The target is a Crp/Fnr family transcriptional regulator from the bacterium Thalassotalea euphylliae, and the binder is a nanobody. Residues are numbered sequentially along each chain as shown.

Target sequence: MHNLHDLKTLLSPLLSLDDSLWQAWSTIVKPVSVAAGERLLHAGKQQTHFYIIKTGVVRFFYTLPDGKERNKAFFKEGDPIGSMSAYLTGSASSFCIETLAPCELYKIAVEDFNQLIAQYPPINDFLDNLTKQLFIRNERREGILLTGNAEARYQWLMDEEPWLLARQIPQYHIASYLSMDAVSLSRLKRKKC

Starting nanobody, the first template: EVQLLESGGGLVQPGGSLRLSCAASGRTSGIRQMGWFRQAPGKGREFVATIKSFGNPTYYGDSVKGRFTISRDNSKNTAYLQMNSLRAEDTAVYYCAALTGGLLILVKPELYDYWGQGTQVTVSS

Nothing here was measured in a lab: the structures are modelled, and the effect of each mutation is judged by how a structure prediction model scores the interface.

### Round 1: Phe54 and Gly101

What happens when Phe54 to His, in CDR2, is paired with Gly101 to Ile, in CDR3? The pair is predicted to diminish binding, so the template stays as it is. In the template, the binder's Phe54 lies against Gln133, Ile136 and Arg140 of the target, while Gly101 only grazes Lys76 and Trp163. With both mutations, the model finds no placement it trusts. Histidine is smaller and more polar than phenylalanine, which may suit this surface less, but the two changes can't be separated.

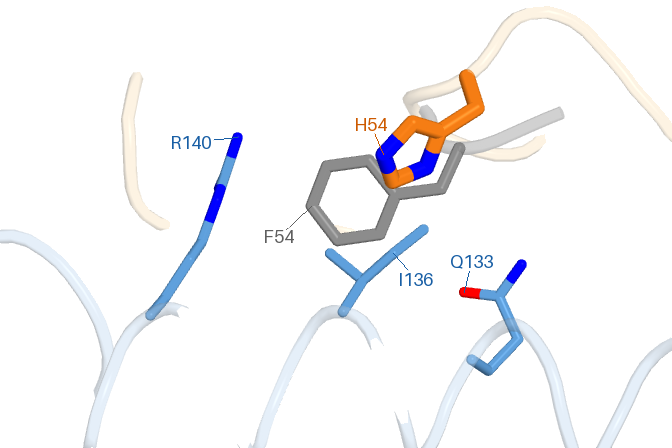
Phe54 to His, with the old side chain in gray, the new one in orange and target residues Gln133, Ile136 and Arg140 in blue. The close-ups each come from a single predicted structure, whose polar contacts are dashed; the discussion ignores those that don't recur across predictions.

### Round 2: Lys52 and Leu103

Can Lys52 to Asn in CDR2 and Leu103 to Ile in CDR3 improve the same template? Together they underperform in silico and are dropped. The binder's Lys52 rests on target Gln133. Leu103 reaches Phe75, Pro80, Leu130 and Leu134 of the target, and its backbone hydrogen-bonds to Asp79. The double mutant has no reliable pose, so its contacts can't say which change hurts. Isoleucine is as greasy as leucine but branches differently, so shape may matter here.

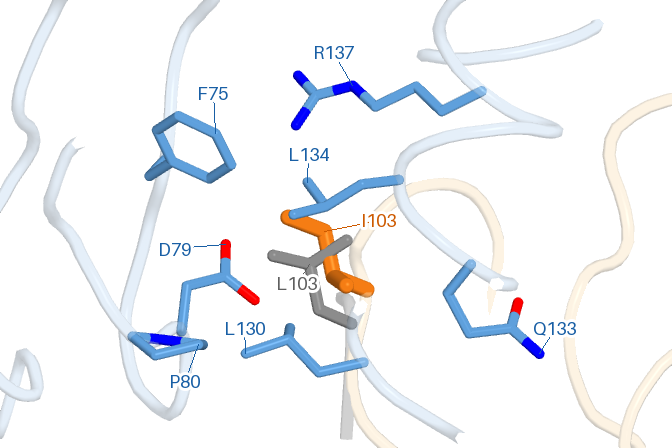
Leu103 to Ile, shown with target residues Phe75, Asp79, Pro80, Leu130, Gln133, Leu134 and Arg137.

### Round 3: Ser53

What does a negative charge do in CDR2, with Ser53 to Asp? It is predicted to boost binding by a large margin, and the mutant becomes the new template. Ser53 has no steady contact with the target. Asp53 forms a salt bridge with the target's Arg140, and this pairing of opposite charges probably accounts for much of the gain.

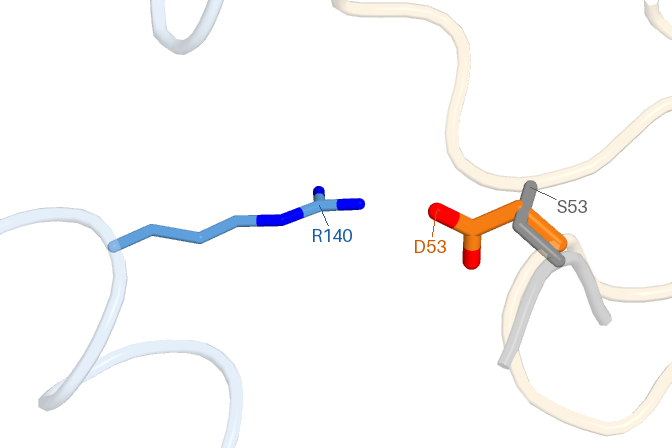
Ser53 to Asp, shown with target residue Arg140.

### Round 4: Arg32

Could an aromatic ring replace a charge in CDR1, with Arg32 to Tyr? The mutation is predicted to be severely damaging, and the Asp53 template is kept. The binder's Arg32 makes a salt bridge with target Glu160, although it also sits near the like-charged Arg140. Tyrosine has no positive charge to offer Glu160, a likely part of the problem. The model gives no dependable pose for the mutant.

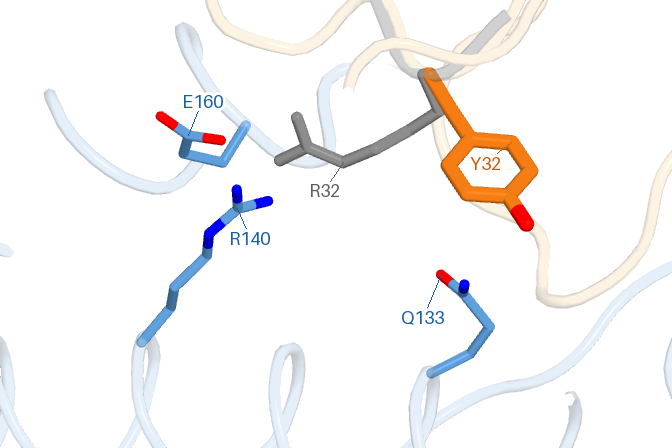
Arg32 to Tyr, shown with target residues Gln133, Arg140 and Glu160.

### Round 5: Ile105

Does trimming a CDR3 side chain slightly, with Ile105 to Val, change anything? It is predicted to be tolerated, with binding about level, and the template doesn't change. Ile105 packs against the target's Pro13, and Val105 touches both Pro13 and Leu14. Nearby, the binder's Leu103 picks up Asp79 while Leu106 lets go of Gly78. Valine is only a little smaller and just as apolar, which fits the small effect.

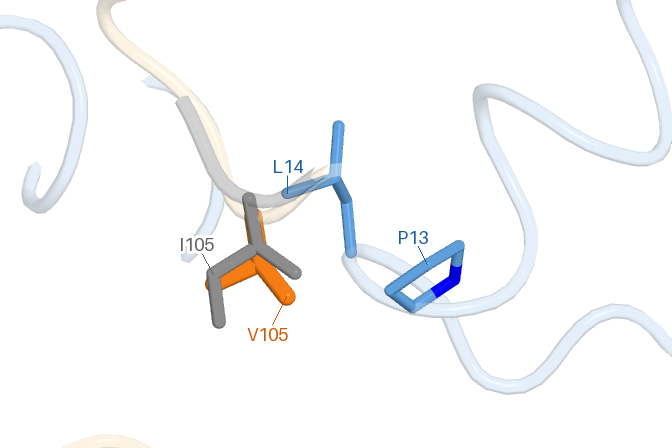
Ile105 to Val, shown with target residues Pro13 and Leu14.

### Round 6: Arg27 and Leu104

How does the template take Arg27 to Lys in CDR1 along with Leu104 to Asp in CDR3? The combination is predicted to bind more weakly and isn't adopted. Arg27 packs on target Met158 and forms a salt bridge with Asp159, whereas Lys27 makes only light contact there. Leu104 sits against Leu14, Pro80, Phe126 and Leu130, while Asp104 keeps Leu14 and adds Gly78. A charged side chain among apolar neighbors is a plausible cost, though the shares of the two mutations remain unknown.

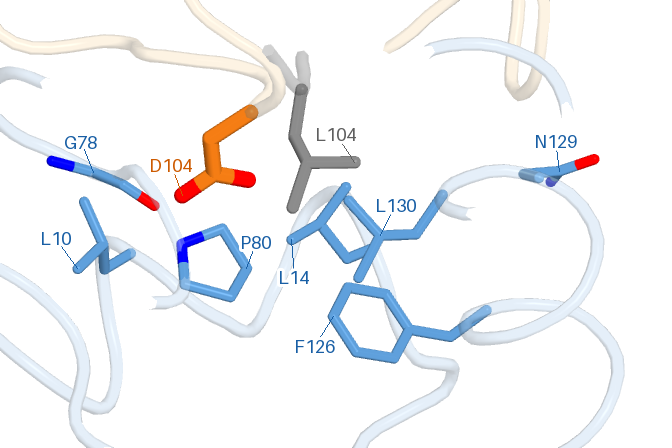
Leu104 to Asp, shown with target residues Leu10, Leu14, Gly78, Pro80, Phe126, Asn129 and Leu130.

### Round 7: Leu104 again

Would a large aromatic do at this CDR3 position, with Leu104 to Tyr alone? The predicted loss is large, and the template stands. Leu104 normally nestles against the target's Leu14, Pro80, Phe126 and Leu130. For Tyr104 the model settles on no trustworthy arrangement. Tyrosine is bulkier and carries a polar hydroxyl, so it may simply not fit where leucine does.

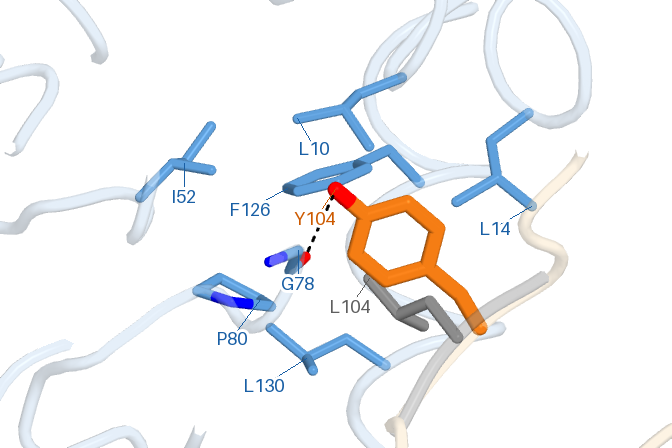
Leu104 to Tyr, shown with target residues Leu10, Leu14, Ile52, Gly78, Pro80, Phe126 and Leu130.

### Round 8: Lys108

Is the positive charge of Lys108, in CDR3, needed, or will Asn do? Lys108 to Asn performs about the same in silico, and the template is retained. Lys108 forms a salt bridge with target Asp6 and packs on Thr9. Asn108 gives up the salt bridge but keeps Thr9, and elsewhere the binder's Ser29 loses its hydrogen bond to Glu160. The inference is that the Asp6 salt bridge contributes little.

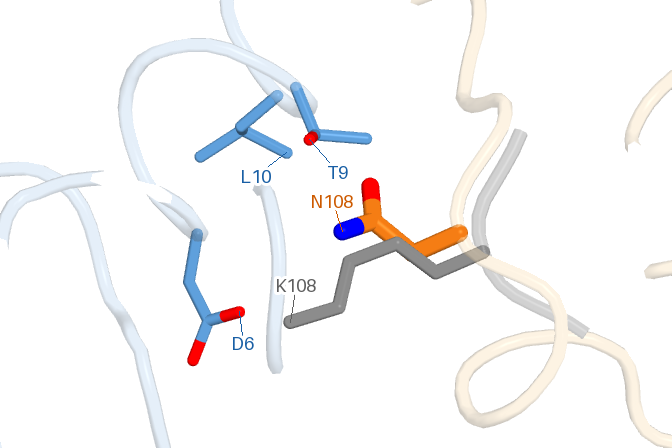
Lys108 to Asn, shown with target residues Asp6, Thr9 and Leu10.

### Round 9: Leu106

Can CDR3 accept a bigger apolar side chain through Leu106 to Phe? This is predicted to be strongly damaging, and the template is unchanged. Leu106 has just one listed partner, the target's Gly78, and the mutant has no convincing pose. Losing that contact is unlikely to be the whole story, since the near-neutral Ile105 to Val lost it too. Phenylalanine's extra bulk may be the difficulty.

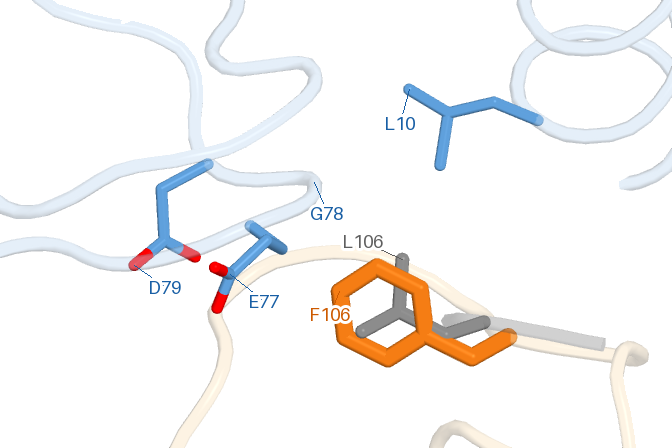
Leu106 to Phe, shown with target residues Leu10, Glu77, Gly78 and Asp79.

### Round 10: Arg27 again

What if Arg27 in CDR1 loses its charge but stays polar, as Gln? On its own, Arg27 to Gln is predicted to weaken binding, and it is set aside. The template's Arg27 packs on Met158 and pairs with Asp159 of the target. Gln27 has only faint contact with both. A neutral side chain can't form the salt bridge, which likely explains at least part of the loss.

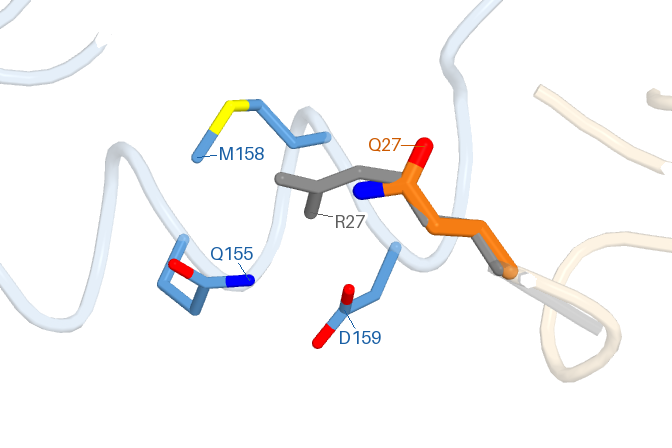
Arg27 to Gln, shown with target residues Gln155, Met158 and Asp159.

### Round 11: Phe54 and Leu103

Does moving the aromatic ring from CDR2 to CDR3, with Phe54 to Ile and Leu103 to Phe, pay off? The pair underperforms the template, which is kept. Ile54 holds on to target Gln133 and Ile136 but loses Arg140. Phe103 drops Pro80 yet adds Gln133 and Arg137. Several neighboring CDR3 contacts also shift. The contacts don't clearly explain the result, nor do they show which mutation is responsible.

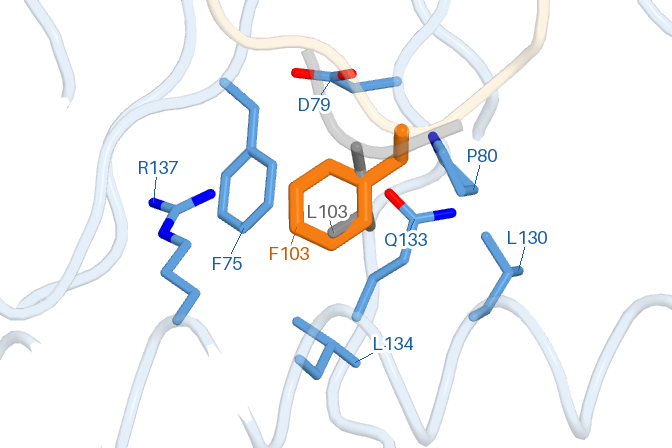
Leu103 to Phe, shown with target residues Phe75, Asp79, Pro80, Leu130, Gln133, Leu134 and Arg137.

### Round 12: Lys52 and Gly101

Can Lys52 to Ser in CDR2 and Gly101 to Pro in CDR3 be combined? The predicted loss is large, and neither is carried forward. Both original residues touch the target only lightly, Lys52 at Gln133 and Gly101 at Lys76 and Trp163. The mutant has no credible pose. Proline is far more rigid than glycine and could disturb the loop, but with two changes at once that is only a possibility.

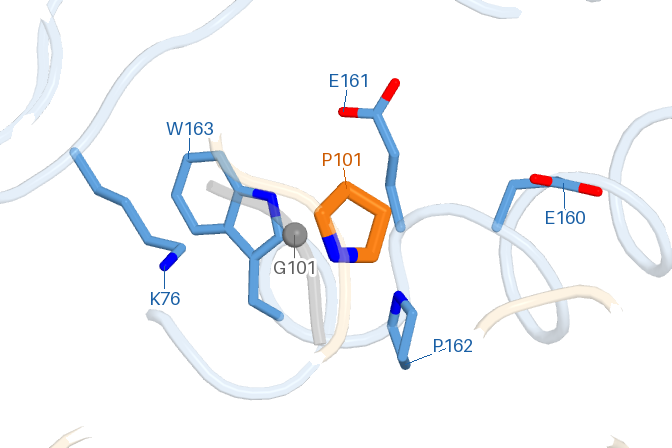
Gly101 to Pro, shown with target residues Lys76, Glu160, Glu161, Pro162 and Trp163.

### Round 13: Leu104 once more

Might a compact, apolar proline work in CDR3, as Leu104 to Pro? It is predicted to bind much more weakly, so leucine stays in the template. Leu104's contacts with the target's Leu14, Pro80, Phe126 and Leu130 all vanish, leaving Pro104 against Gly78. Proline's shorter side chain probably can't fill the same space.

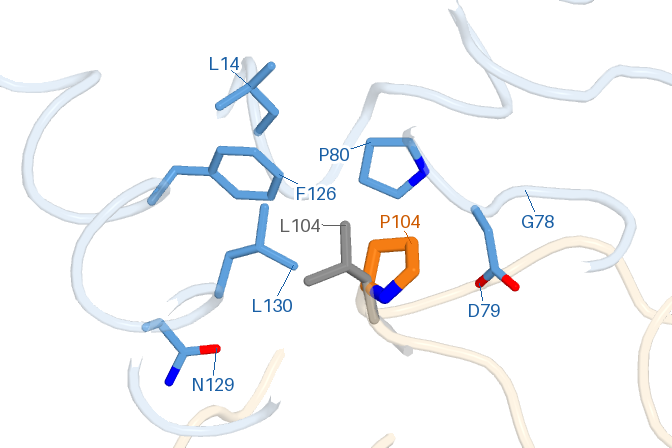
Leu104 to Pro, shown with target residues Leu14, Gly78, Asp79, Pro80, Phe126, Asn129 and Leu130.

### Round 14: Asp53

Now that CDR2 carries Asp53, can an uncharged Thr stand in? Asp53 to Thr is predicted to be highly damaging, and Asp53 remains. The salt bridge with target Arg140 disappears, and Thr53 finds no steady partner of its own. This mirrors the earlier Ser53 result and again points to the negative charge as the useful feature.

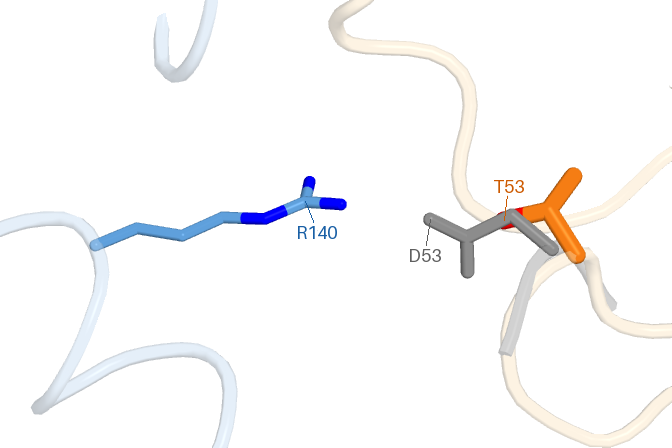
Asp53 to Thr, shown with target residue Arg140.

### Round 15: Thr100

What does a long, positively charged side chain do in CDR3, with Thr100 to Arg? It is predicted to be advantageous, and the Arg100 design becomes the new template. Thr100 packs on target Pro162, and its backbone hydrogen-bonds to Lys76. Arg100 keeps Pro162, packs on Asp159 and hydrogen-bonds to that residue's backbone through its side chain. Hydrogen bonds from the binder's Ser29, Gly30 and Leu103 are lost, yet the balance is favorable, perhaps because arginine suits this acidic stretch.

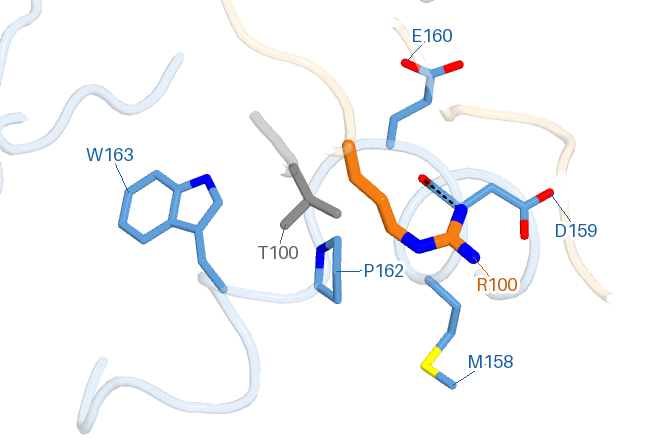
Thr100 to Arg, shown with target residues Met158, Asp159, Glu160, Pro162 and Trp163.

### Round 16: Arg32 and Leu103

Does the new template accept Arg32 to Phe in CDR1 with Leu103 to Val in CDR3? Binding is predicted to fall sharply, and the template holds. Arg32 pairs with target Glu160 and packs on Arg140; Leu103 covers Phe75, Leu130, Gln133 and Leu134. No firm pose emerges for the double mutant. Losing the charge at position 32 is a likely contributor, as Arg32 to Tyr also failed alone, but valine's share is unknown.

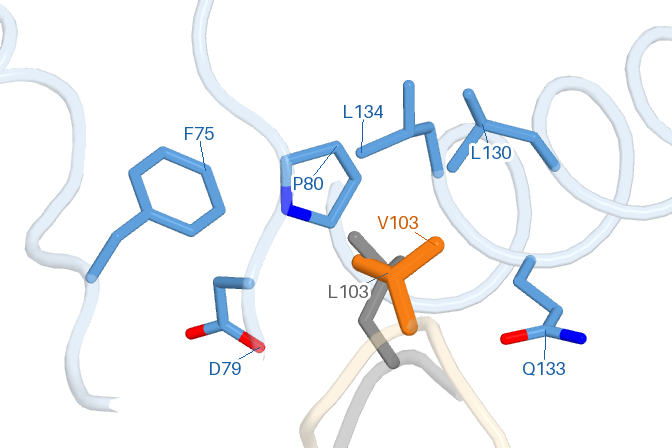
Leu103 to Val, shown with target residues Phe75, Asp79, Pro80, Leu130, Gln133 and Leu134.

### Round 17: Pro57

Is Pro57, in CDR2, replaceable by a small polar residue? Pro57 to Ser is predicted to be neutral, and the template is left alone. Pro57 has no steady contact, while Ser57 just brushes the target's Asn129. The backbone hydrogen bond from the binder's Phe54 to Gln133 is lost. With so little contact before or after, a small effect is unsurprising.

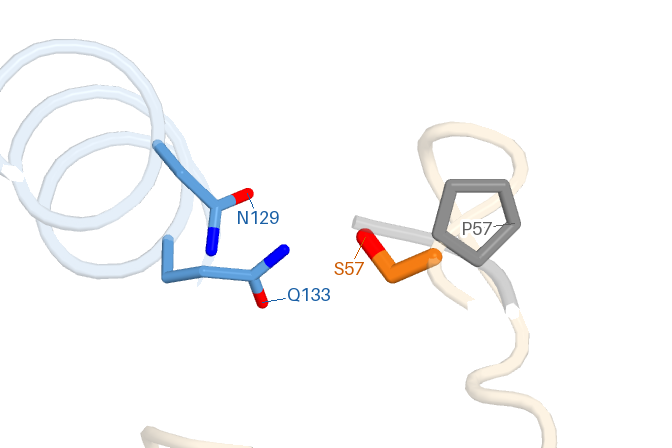
Pro57 to Ser, shown with target residues Asn129 and Gln133.

### Round 18: Tyr59 and Ile105

What do Tyr59 to Ile in CDR2 and Ile105 to Pro in CDR3 do together? The pair outperforms the template in silico and is carried forward. Tyr59 packs on target Ser12 and Pro13, and Ile59 keeps only Pro13. Position 105 shifts from Pro13 to Leu14, Leu104 gains Phe126, and Lys108 loses its salt bridge with Asp6. Both new side chains are apolar, which suits Pro13 and Leu14, but the gain can't be divided between them.

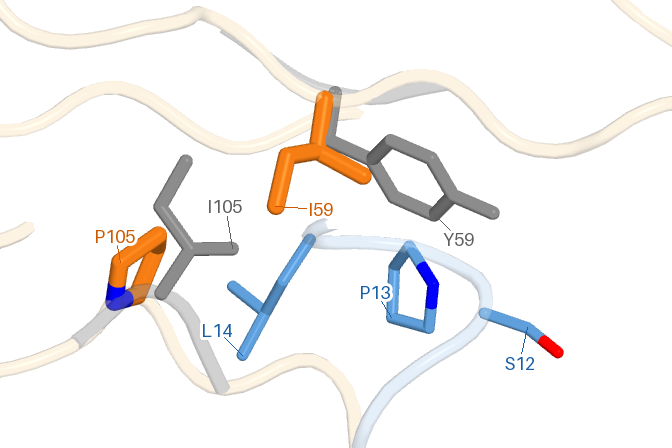
Tyr59 to Ile and Ile105 to Pro, shown with target residues Ser12, Pro13 and Leu14.

### What this target wants

The last template is the best design overall. It carries Ser53 to Asp, Tyr59 to Ile, Thr100 to Arg and Ile105 to Pro, and is predicted to bind far more tightly than the starting nanobody.

Final nanobody: EVQLLESGGGLVQPGGSLRLSCAASGRTSGIRQMGWFRQAPGKGREFVATIKDFGNPTIYGDSVKGRFTISRDNSKNTAYLQMNSLRAEDTAVYYCAALRGGLLPLVKPELYDYWGQGTQVTVSS

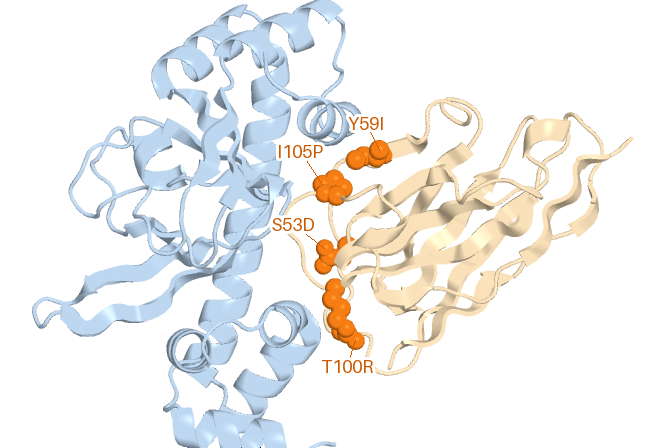
The whole final complex, with the target in pale blue, the binder in pale orange and the side chains that differ from the start as orange spheres.

The predictions favor matching charges on one side of the site. Binder arginines at 27, 32 and 100 suit the target's Met158 to Pro162 stretch, which includes Asp159 and Glu160, and an aspartate at 53 suits Arg140. Neutral replacements at 27, 32 and 53 all look costly when tried alone.

On the other side they favor apolar side chains of the right shape. Leu104 belongs against Pro80 and Phe126; tyrosine and proline each fail there, and aspartate fails in a pair. Leu103 and Phe54 also look worth keeping, though their replacements were tested only in pairs. Leu106 shouldn't grow to phenylalanine. Near Pro13 and Leu14, modest apolar residues at 59 and 105 do well, with the credit still shared.

Pro57 and Lys108 appear to leave room for change. Gly101 is best left alone for now, since both pairs that altered it did worse, while the role of Lys52 remains unresolved.